Researcher: A phenylalanine, the second of a pair in a glycine-flanked loop, marks the site on our target, Tail protein. The binder is a nanobody, numbered sequentially rather than by an antibody scheme.

The target sequence: MTNGKQFNLGGLMLDLQLNGKAILNIEKRLGTSIMSLYMGGNGGVVLPATNKLLIVLQGANQTHGITDKDMIGGFEKYLEAGNTPMDLNNVIQELLDEAGFFGKKKDDTKTDGELAETTLDGEPTEVTDPEETL

The starting binder: QWQLVESGGGLVQAGGSLRLSCTASGFISGNPMMAWYRQTAGNEREWVAFITGPDLITYAKSVKGRFTISRDNAKNTVYLQMNSLKPEDTAVYYCATFTYVETTRGLAVYWGQGTPVTVSS

Here is the predicted structure of the unmutated complex.
Amino acid sequence: MTNGKQFNLGGLMLDLQLNGKAILNIEKRLGTSIMSLYMGGNGGVVLPATNKLLIVLQGANQTHGITDKDMIGGFEKYLEAGNTPMDLNNVIQELLDEAGFFGKKKDDTKTDGELAETTLDGEPTEVTDPEETL
Amino acid sequence: QWQLVESGGGLVQAGGSLRLSCTASGFISGNPMMAWYRQTAGNEREWVAFITGPDLITYAKSVKGRFTISRDNAKNTVYLQMNSLKPEDTAVYYCATFTYVETTRGLAVYWGQGTPVTVSS
Repeated sequence: MTNGKQFNLGGLMLDLQLNGKAILNIEKRLGTSIMSLYMGGNGGVVLPATNKLLIVLQGANQTHGITDKDMIGGFEKYLEAGNTPMDLNNVIQELLDEAGFFGKKKDDTKTDGELAETTLDGEPTEVTDPEETL
Repeated sequence: QWQLVESGGGLVQAGGSLRLSCTASGFISGNPMMAWYRQTAGNEREWVAFITGPDLITYAKSVKGRFTISRDNAKNTVYLQMNSLKPEDTAVYYCATFTYVETTRGLAVYWGQGTPVTVSS
């Protein structure tokens, strides 16, 4: 059974899928929507607090028996191996995209014709002011 | 050039209502994630509300129960219905769209030009 998102969190093998049940359970635990974690002041996208990233990853994981303690331990080993939380954030944003949060992907047919030029009209500004969540 | 146009701002008395519109055009298709932000003079932009592609909606605490976001997919338009307006709602209101950029593995945000709202006391 293919789901498309295997992720190794410090030796803990996760099978990530952000389906409807996962979204509901995650948001119940967060007490807010997943996307609100990214809604910073100053009009941009912030990097969510690390504990929020782990809550989302755990809720998206389809592997049985993974506890909060397992996630924390996996994360500690992840950092010891020289990794950073940025990949956790990137994986979550990919899952959100696959779940359709940002709409359907544009028709990217590279037939002899229109290239996907919508990305050429402007570059958005990345926002760096994180929102405090604890 | 931005492909988002806000409208509907203006002057209204406290307790009144306004409906803002944000029309997305050009190269955005499907149901993109859209958000409303606002900015008062001398302050950072403040998130107000968003609607995701699958129509999951969330509001900032300060506007919950007074503001309603909705979408008309036929017109590629997102609305912000603002009721029970207070002087502290005075701001320039911006709509934004969020997209996932595969090459950077991250989110990109595009902004409209803003529509001013003044709520008189």

Modeller: That residue is the target's Phe102, which meets the binder's Met33, Phe98, Tyr100 and Leu107. Its neighbour Phe101 lies against the binder's CDR2 loop. All structures here are computer models, and the effects on binding are predicted from them, not measured.

Researcher: Weaker or stronger: the binder with Ile28Tyr and Asn31Tyr?

Modeller: Weaker, by prediction, so the start remains the running best. In CDR1, Asn31 makes a backbone hydrogen bond to the target's Gly103. That bond goes, and both tyrosines merely graze the target loop. The rings may displace the binder while offering little in return.

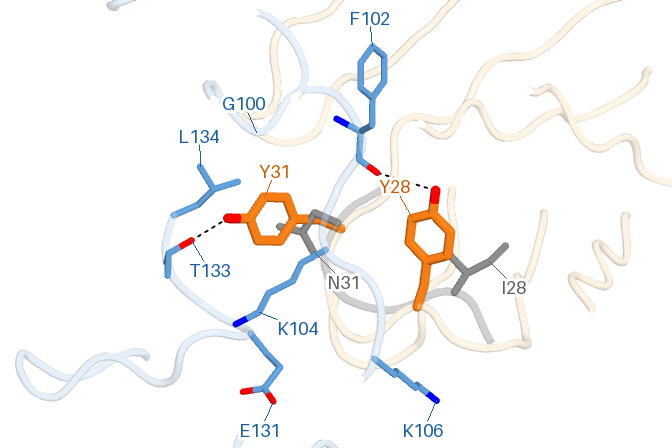
Asn31Tyr and Ile28Tyr, with the old binder overlaid on the new pose, old side chains gray, new ones orange, and target residues including Gly100, Phe102, Lys104 and Lys106 blue. Here and below, any dashes link polar atoms that lie close in one sampled model; the text follows the consensus of the predictions, so the two can differ.

Researcher: Would one anticipate the candidate with Pro32Tyr and Phe50Leu to bind less well than the running best?

Modeller: Yes, far weaker binding is anticipated. Phe50 in CDR2 rests on the target's Met35, Ser36 and Met39, while Pro32 in CDR1 only brushes the target. This candidate cannot be placed reliably, so there are no new contacts to explain the loss.

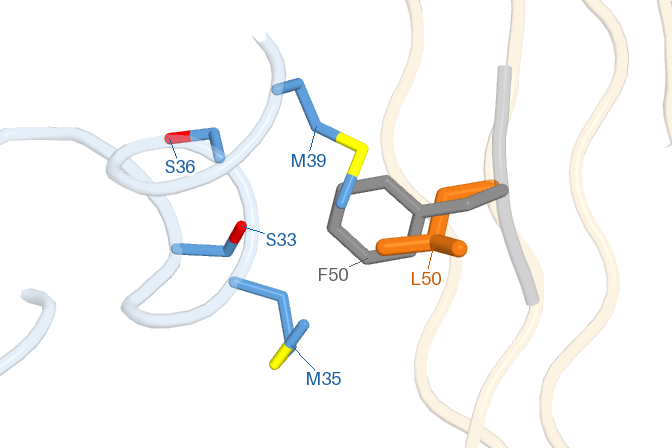
Phe50Leu, overlaid on the earlier pose, beside target Ser33, Met35, Ser36 and Met39.

Researcher: What would you expect Thr58Asp and Gly106Glu to do to the strength of binding, if anything?

Modeller: Probably strengthen it greatly, making this the running best. Asp58 in CDR2 keeps threonine's hydrogen bond to the target's Ser33 and also nestles against it; a carboxylate is a good partner for a hydroxyl. Glu106 in CDR3 only skims the target's Asn90 and Gln93. The binder shifts and gains framework contacts, including Trp47 with the target's Ser36. Neither swap can be credited alone.

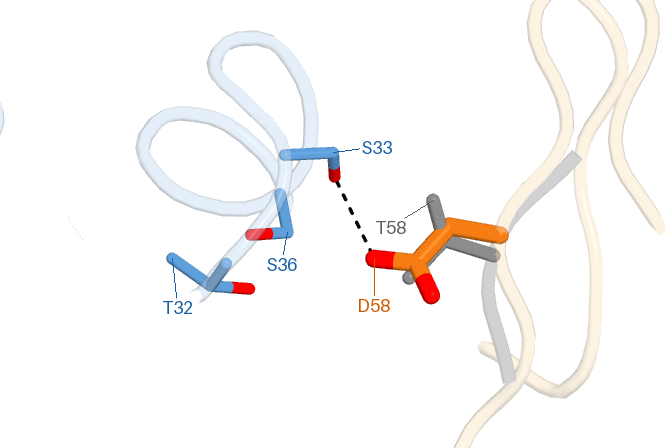
Thr58Asp beside target Thr32, Ser33 and Ser36.

Researcher: Would the candidate with Leu56Lys and Tyr100Gln bind more weakly than the running best, or more strongly?

Modeller: Much more weakly, most likely. Leu56 in CDR2 lies against the target's Ile23 and Phe101, a greasy patch that lysine hardly engages. Tyr100 in CDR3 spans the target's Gln93, Glu94, Asp97 and Phe102; glutamine hydrogen-bonds to Gln93 and keeps Phe102 but leaves both acids. Lost packing at either position could be responsible.

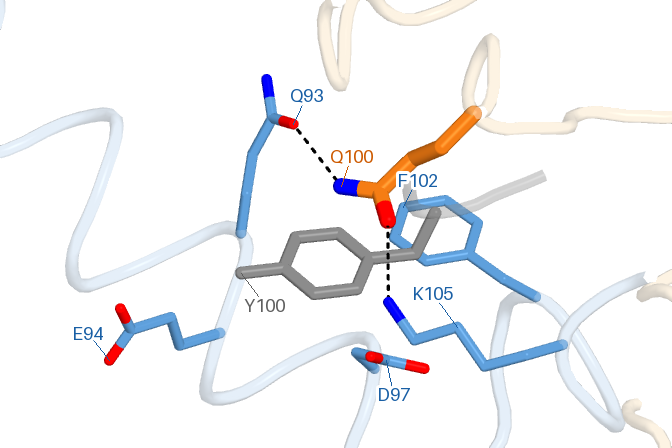
Tyr100Gln among target Gln93, Glu94, Asp97 and Phe102.

Researcher: What's the effect of Phe50Leu and Gly53Asp on binding, in brief?

Modeller: Strongly negative, as modelled. Leu50 still meets the target's Met35 and Ser36 but misses Met39. Also in CDR2, Gly53 has a backbone hydrogen bond to the target's Phe101, whereas aspartate finds no lasting contact. Leucine may be too small, and the bond may depend on glycine's compactness.

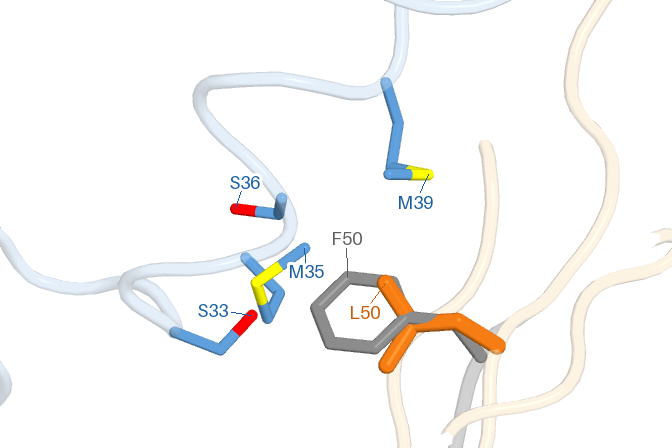
Phe50Leu beside target Met35, Ser36 and Met39.

Researcher: What happens to binding if we go with Asn31Thr and Tyr100Lys?

Modeller: It is predicted to get much weaker. Thr31 makes the backbone bond to the target's Gly103, which Asn31 lacks in the running best. Lys100 keeps the target's Asp97 and Phe102 but loses Gln93 and Glu94. A positive charge near those acids seems a poor substitute for a broad ring, though that swap is not isolated.

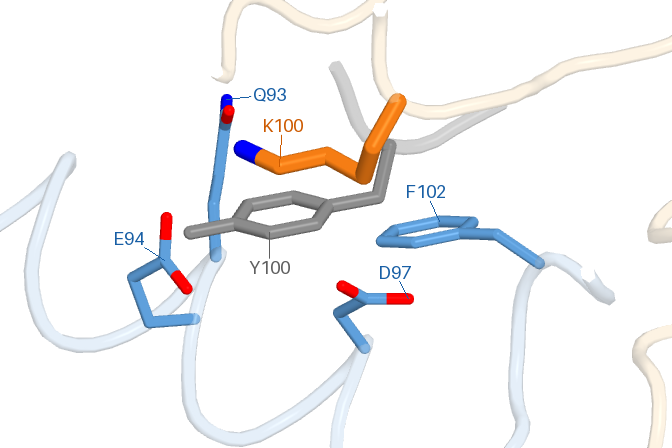
Tyr100Lys among target Gln93, Glu94, Asp97 and Phe102.

Researcher: Weaker or stronger with Ile28Gln and Leu107His?

Modeller: Far weaker, by prediction. Ile28 now leans on the target's Lys104, a contact glutamine gives up, and the binder's neighbouring Ser29 loses its backbone bond to that lysine. In CDR3, His107 meets the same target residues as leucine: Val45, Gln93 and Phe102. A polar ring may suit that largely hydrophobic spot poorly, or the cost may lie in CDR1.

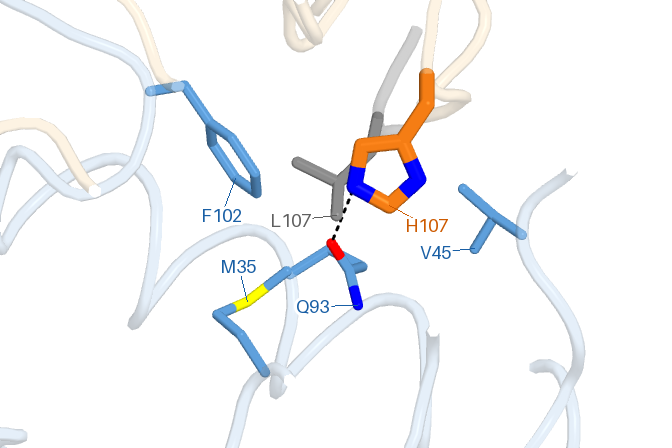
Leu107His among target Met35, Val45, Gln93 and Phe102.

Researcher: Would one anticipate poorer binding with Phe50Ile and Thr99Phe?

Modeller: Yes, weaker binding is anticipated. Ile50 holds the target's Met39 but releases Met35 and Ser36. Phe99 in CDR3 reaches the target's Gly103 and Lys105, where threonine only brushes Phe102, but the binder's Phe98 comes off the target's Phe102. Like leucine, isoleucine seems to cover only part of the patch under Phe50.

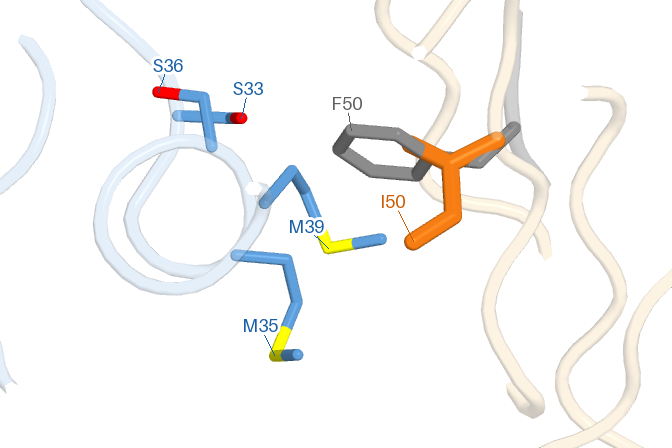
Phe50Ile beside target Met35, Ser36 and Met39.

Researcher: What would you expect Pro54Asn and Phe98Ile to do to binding?

Modeller: Probably strengthen it, and both swaps join the running best. Pro54 in CDR2 simply rests on the target's Phe101; asparagine keeps that contact and adds hydrogen bonds to the target backbone at Ala99 and Gly100. Ile98 in CDR3 retains the target's Met39 and Phe102 but not Val45. As the binder shifts, its Tyr37 bonds to the backbone of the target's Gly44. The new bonds plausibly help, though the swaps' shares are unknown.

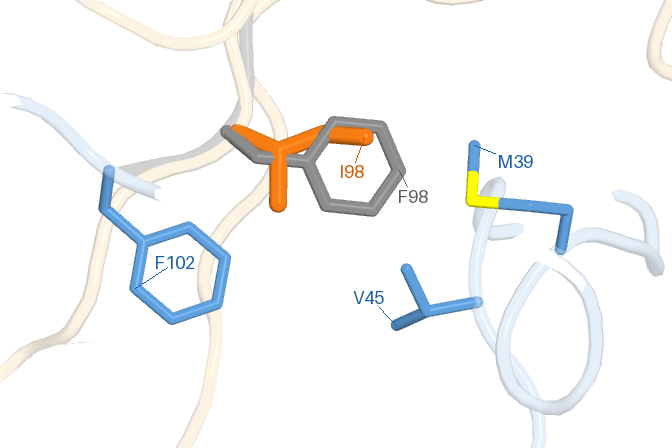
Phe98Ile, with the old binder overlaid on the new pose, near target Met39, Val45 and Phe102.

Researcher: Would the candidate with Glu102Lys and Arg105Gly bind more weakly or more strongly?

Modeller: Probably neither; roughly equal, so the running best stays. In CDR3, Lys102 removes a negative charge close to the target's Asp97 but makes little contact, while Gly105 gives up arginine's packing against the target's Asn90. The effects may cancel, or both may be small.

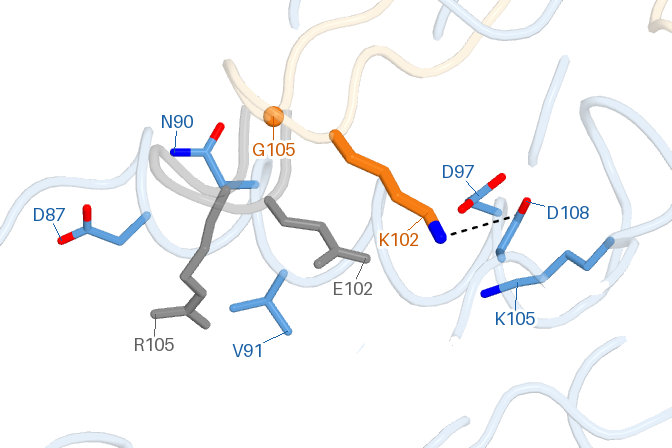
Glu102Lys and Arg105Gly near target Asp87, Asn90, Asp97 and Lys105.

Researcher: What's the effect of Ile28Leu and Ser29Ile?

Modeller: Neutral, as modelled, so neither is kept. These CDR1 positions have no stable contact in the running best. Leu28 gains a backbone bond to the target's Lys106, and Ile29 settles against its Gly103. The contacts don't explain why this brings no gain.

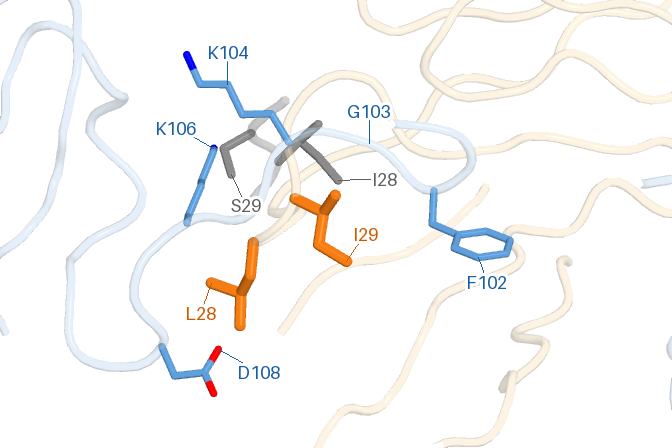
Ser29Ile and Ile28Leu, with the old binder overlaid on the new pose, near target Gly103, Lys104 and Lys106.

Researcher: What happens if we go with Thr52Met and Val109Thr?

Modeller: Predicted binding gets much weaker. Met52 in CDR2 keeps threonine's contact with the target's Phe101 and adds Met35, but the binder's Gly53 and Asn54 lose their hydrogen bonds to the target backbone. The longer side chain may prise the loops apart. In CDR3, the more polar Thr109 keeps the target's Gly44 but loses Val45, which could also contribute.

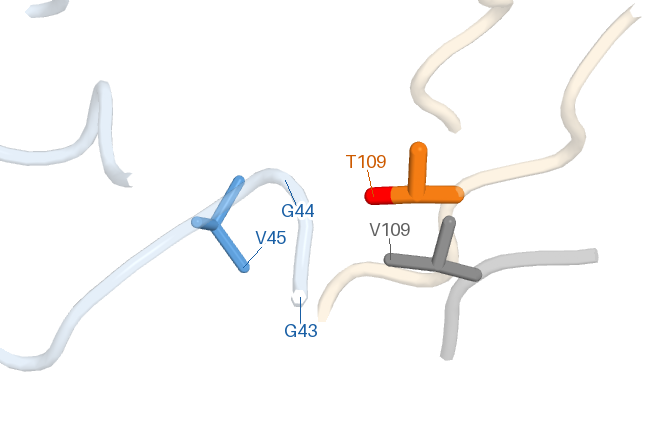
Val109Thr beside target Gly43, Gly44 and Val45.

Researcher: Weaker or stronger: the binder with Leu56Ile and Arg105Gly?

Modeller: Neither, by prediction, and the running best stands. Ile56 sits on the target's Phe101 as leucine does, preserving a hydrophobic contact. Gly105 again loosens the contact with the target's Asn90 without evident cost, suggesting that the arginine contributes little.

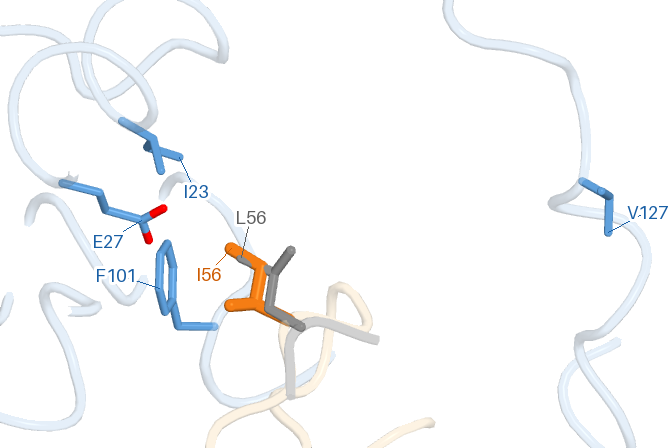
Leu56Ile near target Ile23, Glu27 and Phe101.

Researcher: Would one anticipate weaker binding with Asn54Leu and Tyr100His?

Modeller: No, comparable binding is anticipated, and neither is carried forward. Leu54 trades asparagine's hydrogen bonds for packing along the target's Ala99, Gly100 and Phe101. His100 covers the same target residues as tyrosine and hydrogen-bonds to Asp97, so another flat ring can apparently serve here.

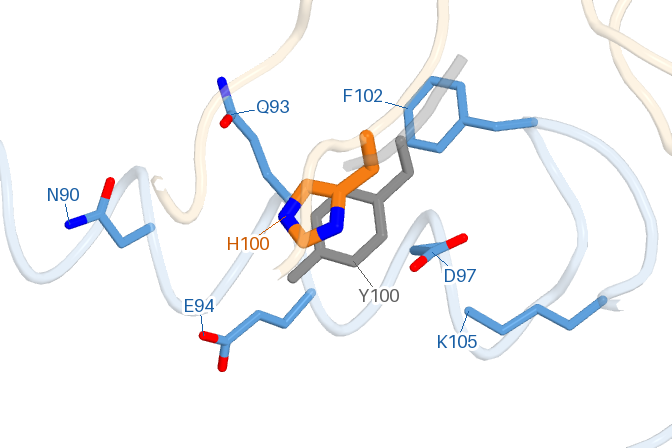
Tyr100His among target Gln93, Glu94, Asp97 and Phe102.

Researcher: What would you expect Gly53Tyr and Tyr100His to do to binding?

Modeller: Probably weaken it greatly. The binder adopts a different pose, with Tyr53 against the target's Lys104 and the backbone bond to Phe101 gone. His100 bonds to the target's Gln93 and keeps Asp97 and Phe102, but not Glu94. Since histidine is tolerated alongside Asn54Leu, suspicion falls on the bulky replacement for glycine.

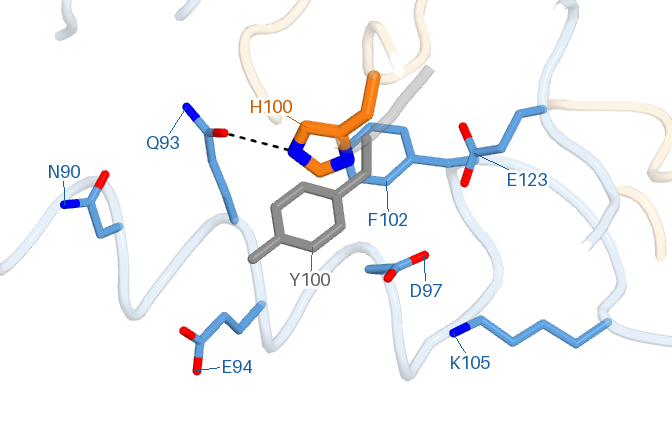
Tyr100His near target Asn90, Gln93, Glu94, Asp97 and Phe102.

Researcher: Which design ranks highest overall?

Modeller: The one carrying Pro54Asn, Thr58Asp, Phe98Ile and Gly106Glu. It is predicted to bind far better than the start, with a confidently modelled interface.

Its sequence: QWQLVESGGGLVQAGGSLRLSCTASGFISGNPMMAWYRQTAGNEREWVAFITGNDLIDYAKSVKGRFTISRDNAKNTVYLQMNSLKPEDTAVYYCATITYVETTRELAVYWGQGTPVTVSS

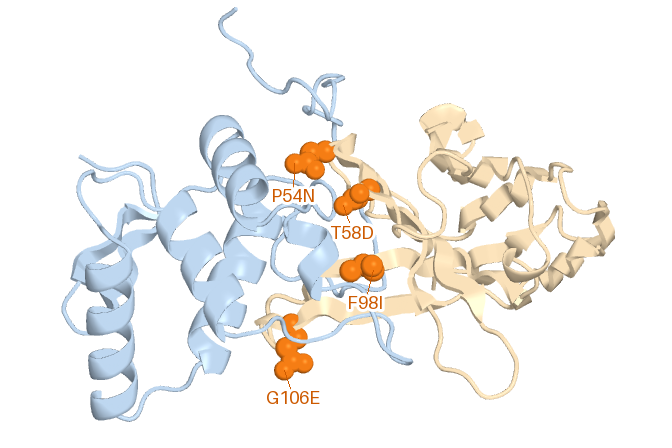
The final complex, with the target pale blue, the binder pale orange and the side chains that differ from the start as orange spheres.

Researcher: What does this target want from a binder?

Modeller: The swaps come in pairs, so preferences at single positions are inferences. The predictions favor hydrophobic cover for the target's Phe102 from the binder's Met33, Ile98 and Leu107, with a flat ring at 100 along the adjacent helix. They favor Phe50 across the target's Met35, Ser36 and Met39, and Val109 against its Val45. Around the target's Phe101, they favor a compact Thr52, glycine at 53, asparagine or possibly leucine at 54, and leucine or isoleucine at 56. Asp58, bonded to the target's Ser33, is favored together with Glu106.

Binder positions 102 and 105 appear tolerant. The predictions argue against smaller aliphatic side chains at 50, added bulk at 52 or 53, flexible polar chains at 100, and polar replacements at 56, 107 or 109.